Scientist: The target is thioredoxin from Streptomyces: MSSVTDANFQRAVLKSKKPVVVLFTADWCGPCRQVAPRLEGIAQQHPELLGAKLNVDENPATAAKYGIRSLPTMVVFQNGKVAKTITGVKSTTALEKDLVKFMTQAR

The starting binder is a nanobody, numbered sequentially along its chain: QVQLQESGGGLVQAGGSLRLSCVASGRTDSILAMVWFRQAPGKERKFVAAIEGERTLYAESVKGRFTISRDNAKNTVHLQMNSLKPEDTAVYYCHSLDRDDFLMYWGKGTQVTVSS

Colleague: All the structures and binding outcomes here are computed predictions rather than measurements.

Scientist: The first variant makes Val35→Ile and Leu103→Ile in the nanobody. Val35, in CDR1, rests on the target's Trp28, and Leu103, in CDR3, on its Arg69. What happens?

Colleague: Predicted binding is essentially unchanged, so the starting design remains the incumbent. Ile35 still meets Trp28, while Ile103 only grazes the target's Arg69 and Ser70. The binder's Phe37 and His95 lose their contacts with Asp57 and Trp28, respectively.

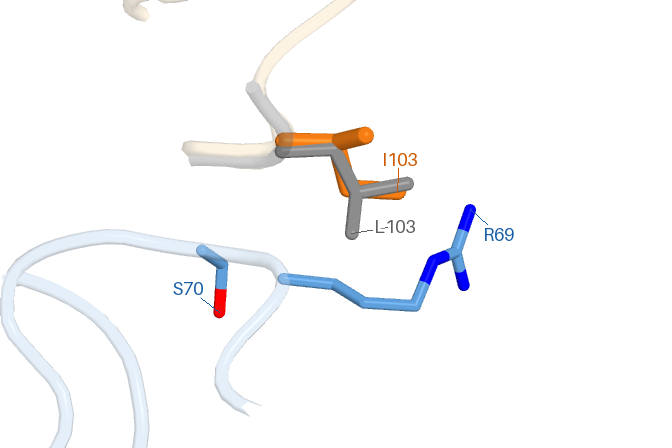
Leu103→Ile beside target Arg69 and Ser70, with old side chains gray, new ones orange and target residues blue. Only one of the repeated predictions is pictured each time, with dashes for its possible hydrogen bonds; the text counts only contacts that most of the models share.

Scientist: What about Leu97→Met with Phe102→Leu, both in CDR3? Leu97 touches the target's Trp28, Cys29 and Pro31. Phe102 lies against its Pro31, Gly88 and Val89, with a backbone-to-backbone hydrogen bond to Leu71.

Colleague: The pair is predicted to impair binding and is dropped. No reliable pose emerges, but leucine may cover that patch less well than a flat ring.

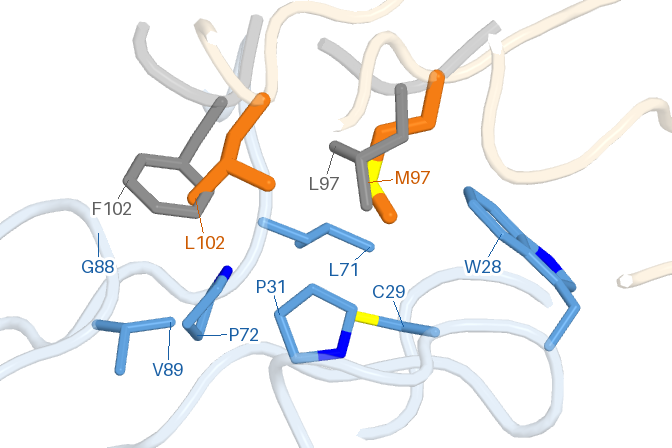
Phe102→Leu and Leu97→Met near target Trp28, Pro31 and Val89.

Scientist: Next come Asp101→Arg and Met104→Ile in CDR3. Asp101 brushes the target's Ser70. Met104 contacts its Trp28, Arg69, Ser70 and Leu71, and their backbones join Met104 and Arg69 through a hydrogen bond.

Colleague: Affinity is expected to fall, so neither stays. The placement is uncertain. Branched isoleucine might lack methionine's reach, or the added positive charge might suit the Arg69 region poorly.

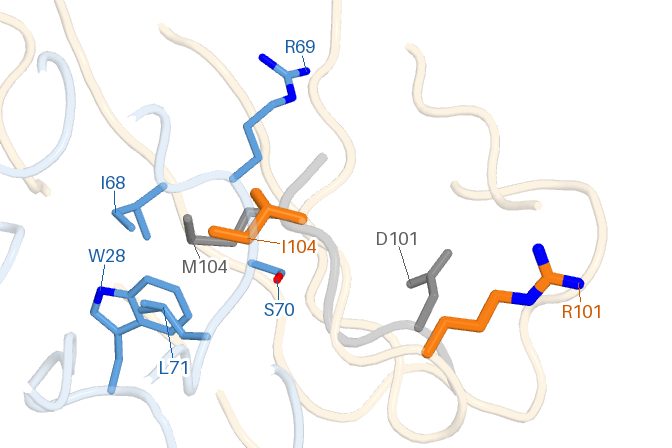
Met104→Ile and Asp101→Arg with target Trp28 and residues Ile68 to Leu71.

Scientist: And Met104→Ile with Val35→Thr, changing two neighbors of the target's Trp28?

Colleague: This too is expected to reduce affinity, leaving the incumbent in place and no dependable pose. Ile104 is common to both setbacks, which casts suspicion on it without isolating it.

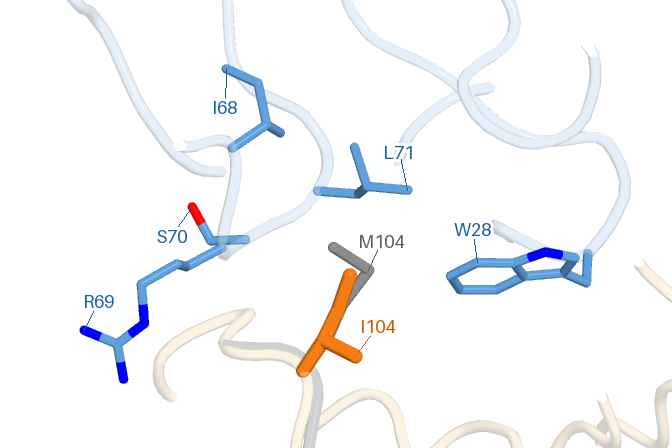
Met104→Ile beside target Trp28, Arg69 and Leu71.

Scientist: Suppose Met104→Glu accompanies Glu52→Gln. Glu52, in CDR2, forms a salt bridge with the target's Arg33.

Colleague: The prediction is impaired binding, and both are discarded. The geometry is unresolved, though glutamine cannot form that salt bridge, and burying glutamate against the target's Trp28 and Leu71 would probably be costly.

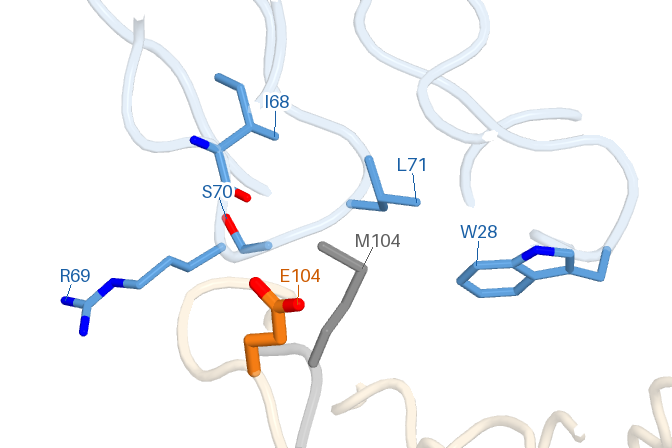
Met104→Glu laid onto the incumbent's pose, near target Trp28, Arg69 and Leu71.

Scientist: Arg55, in CDR2, sits near the target's similarly charged Arg33. How does Arg55→Trp fare with Asp101→Asn, at the fringe by target Ser70?

Colleague: They are predicted to impair binding, so the incumbent stands. There is no trustworthy pose to explain it. Any relief from charge repulsion may be outweighed by tryptophan's bulk or by the change at 101.

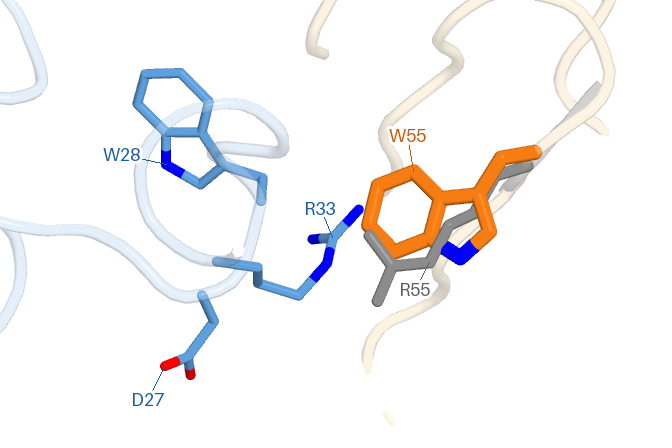
Arg55→Trp with target Asp27, Trp28 and Arg33.

Scientist: Now Leu97→Tyr and Phe102→Trp, enlarging two residues that touch the target's Pro31?

Colleague: Together they are expected to reduce affinity and are set aside. With the pose in doubt, I can only suggest that tyrosine crowds the space leucine fills. Either mutation could contribute.

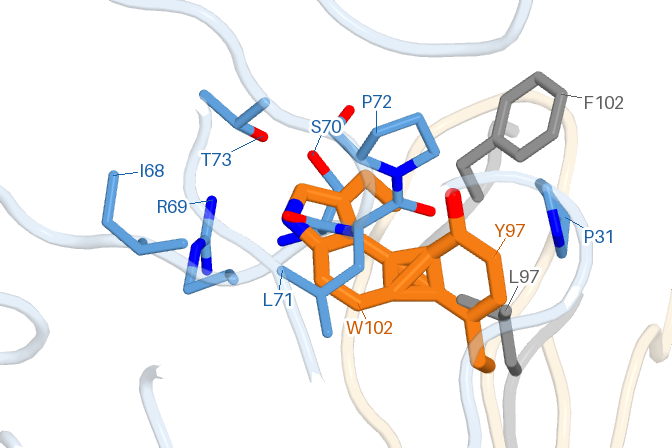
Phe102→Trp and Leu97→Tyr laid onto the incumbent's pose, near target Pro31 and Ile68 to Thr73.

Scientist: Ala50, in CDR2, packs against the target's Trp28. What of Ala50→Tyr, plus Leu103→Val beside target Arg69?

Colleague: Binding is predicted to suffer, so neither is kept. The model cannot settle on a pose. Alanine may leave room for Trp28 that tyrosine takes away, although valine's shorter reach could also matter.

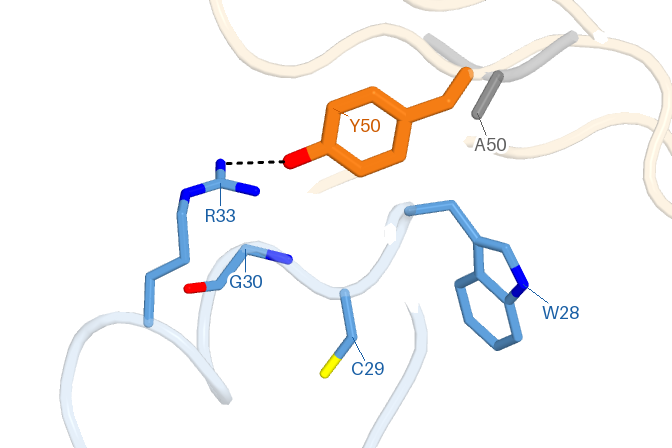
Ala50→Tyr near target Trp28, Cys29, Gly30 and Arg33.

Scientist: How about Val35→Ile, against the target's Trp28, with Arg55→Thr, near its Arg33?

Colleague: Lower affinity is expected, and the incumbent holds. No clear pose explains why. Ile35 was tolerated earlier, so Thr55 or this particular combination may be responsible.

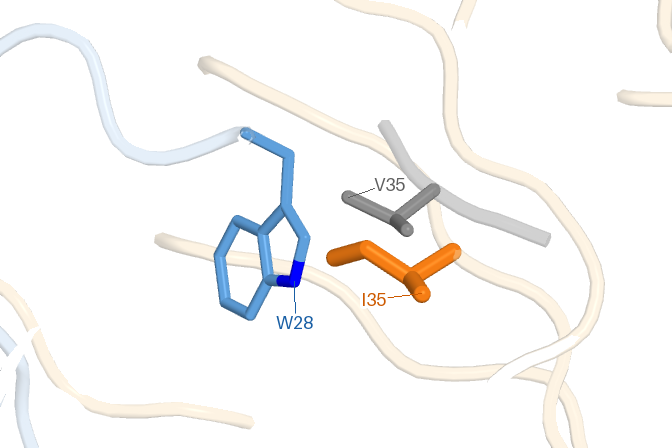
Val35→Ile beside target Trp28.

Scientist: Then Asp101→Glu, by the target's Ser70, with Met104→Phe, between its Trp28 and Leu71?

Colleague: This variant is predicted to impair binding and is dropped, again without a firm placement. A rigid ring may fit poorly where flexible methionine lies, though Glu101 is a second unknown.

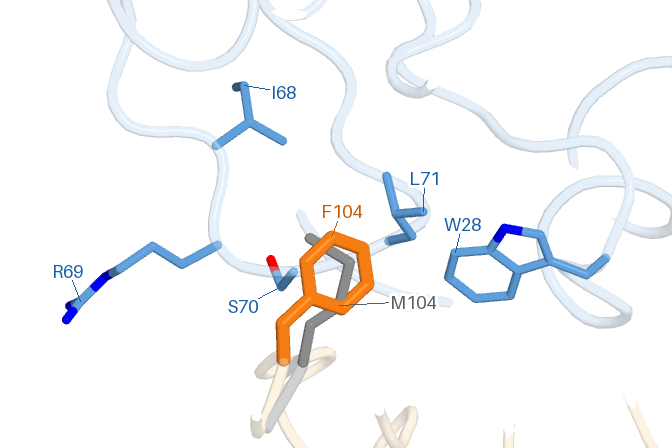
Met104→Phe laid onto the incumbent's pose, near target Trp28, Arg69 and Leu71.

Scientist: Consider Asp29→Ser with Phe102→Trp. Asp29, in CDR1, has no lasting target contact, while Phe102 covers the target's Pro31, Gly88 and Val89.

Colleague: This is predicted to improve binding and becomes the incumbent. Ser29 makes no stable contact either. Trp102 retains all three packing partners and the backbone bond to target Leu71. Its broader ring may cover the patch better, though Ser29 could help indirectly. The earlier setback with Trp102 now points toward Tyr97 or that pairing.

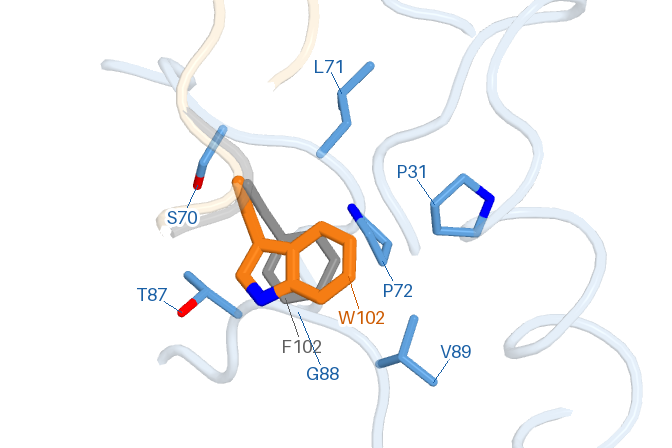
Phe102→Trp with target Pro31, Leu71, Gly88 and Val89.

Scientist: From there, what about Leu97→Glu and Leu103→Thr? Leu97 now touches the target's Trp28 and Leu71, and Leu103 still meets its Arg69.

Colleague: Expected affinity drops sharply, and both are rejected. There is no credible pose, but a charge amid nonpolar groups is a plausible cause. Threonine also offers Arg69 less packing surface.

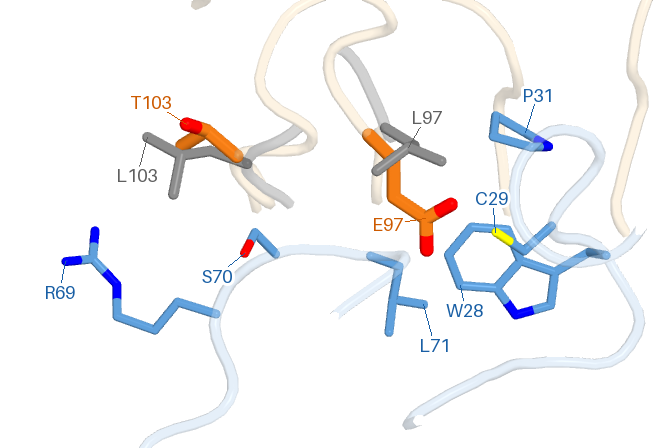
Leu97→Glu and Leu103→Thr laid onto the incumbent's pose, near target Trp28, Arg69 and Leu71.

Scientist: And Trp102→Thr with Met104→Tyr, at the residues whose backbones bond to the target's Leu71 and Arg69?

Colleague: They are predicted to impair binding severely, so the incumbent stays. The arrangement is uncertain. Those bonds don't require particular side chains, so lost packing at 102 or crowding at 104 seems likelier to start the trouble.

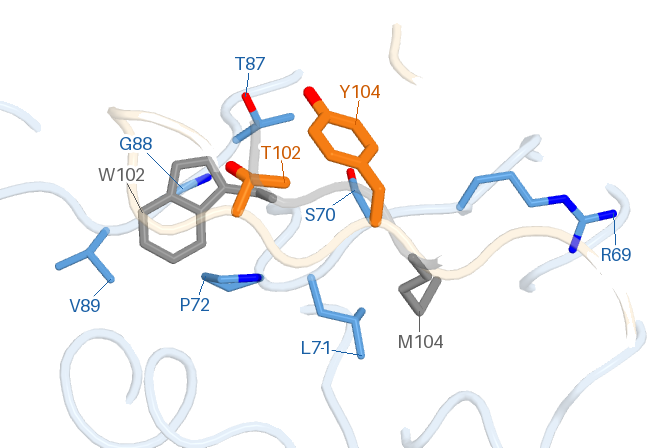
Trp102→Thr and Met104→Tyr near target Arg69, Leu71 and Val89.

Scientist: Next are Ala33→Thr and Asp100→Val. Ala33, in CDR1, contacts the target's Trp28, while Asp100, in CDR3, has no regular partner on the target.

Colleague: The pair is expected to enhance affinity, and both carry forward. Thr33 only skims Trp28, and Val100 finds no steady partner. The binder's Arg55 gains a hydrogen bond to the Trp28 backbone, while Glu52 loses its salt bridge to target Arg33. These contacts don't clearly explain the gain.

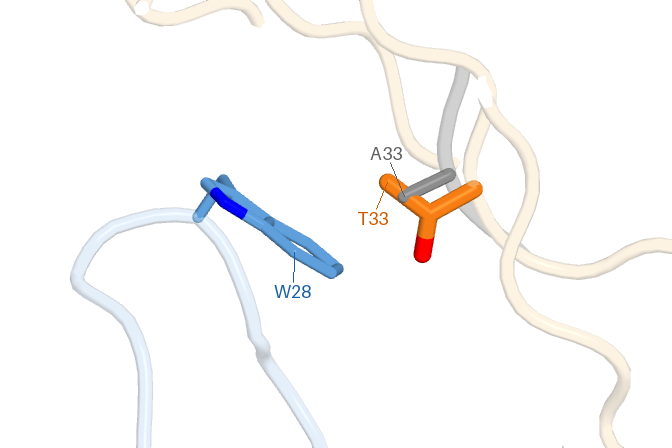
Ala33→Thr beside target Trp28.

Scientist: What about Val35→Thr with Arg55→Ser? Val35 packs against the target's Trp28. Arg55 has that new hydrogen bond but also presses against the target's positive Arg33.

Colleague: Predicted binding improves greatly, making this the incumbent. Thr35 touches Trp28 only lightly, and Ser55 has no persistent contact. Relieving repulsion may help, but tryptophan and threonine also removed that charge in variants that fared worse. Serine's small size, Thr35 or the mutations already retained may make the difference.

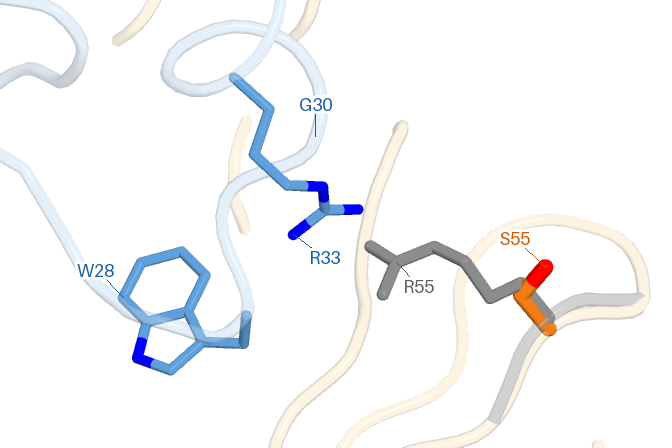
Arg55→Ser near target Trp28, Gly30 and Arg33.

Scientist: And Thr35→Tyr with Glu52→Val? Thr35 grazes the target's Trp28, and Glu52 now hydrogen-bonds to the backbone of its Gly30.

Colleague: A large loss of affinity is expected, so neither is adopted. No convincing pose remains. Tyrosine probably crowds Trp28, and valine's side chain cannot supply that hydrogen bond.

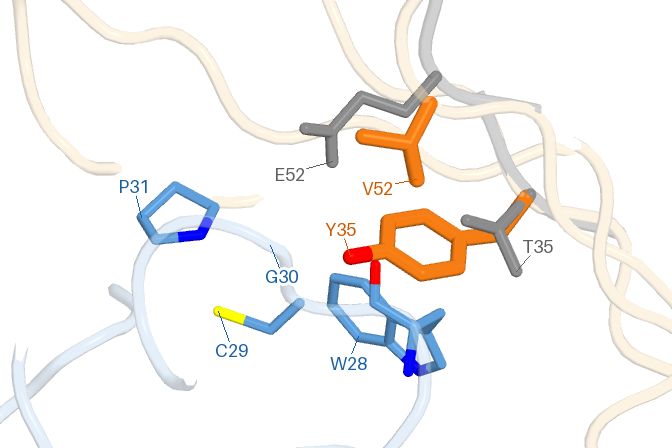
Glu52→Val and Thr35→Tyr laid onto the incumbent's pose, near target Trp28 to Pro31.

Scientist: Which design is best overall?

Colleague: The one carrying Asp29→Ser, Ala33→Thr, Val35→Thr, Arg55→Ser, Asp100→Val and Phe102→Trp. It has a confidently modelled interface and is predicted to bind far better than the start: QVQLQESGGGLVQAGGSLRLSCVASGRTSSILTMTWFRQAPGKERKFVAAIEGESTLYAESVKGRFTISRDNAKNTVHLQMNSLKPEDTAVYYCHSLDRVDWLMYWGKGTQVTVSS

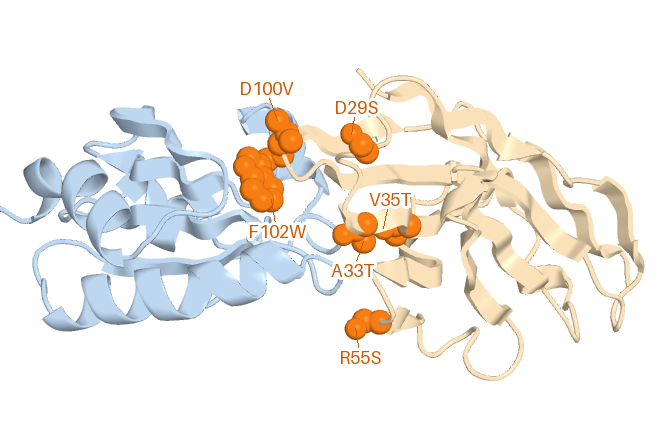
The final complex, with the target pale blue, the binder pale orange and side chains differing from the start as orange spheres.

Scientist: So what does this target want from a binder?

Colleague: The predictions favor a largely nonpolar cradle for its Trp28, built from the binder's Phe37, Phe47, Ala50, Leu57, His95, Leu97 and Met104, with small residues at 33 and 35. In CDR3, they favor a large aromatic at 102 over the target's Pro31, Gly88 and Val89, leucine at 103 against Arg69, and flexible methionine at 104. The backbones at 102 and 104 bond to target Leu71 and Arg69. In CDR2, the favored design has Glu52 bonding to target Gly30 and a small, neutral serine at 55.

The predictions argue against bulky rings at 35, 50, 97 or 104, charges at 97 or 104, and shrinking 102. Because the mutations come in pairs, each single-position preference remains an inference.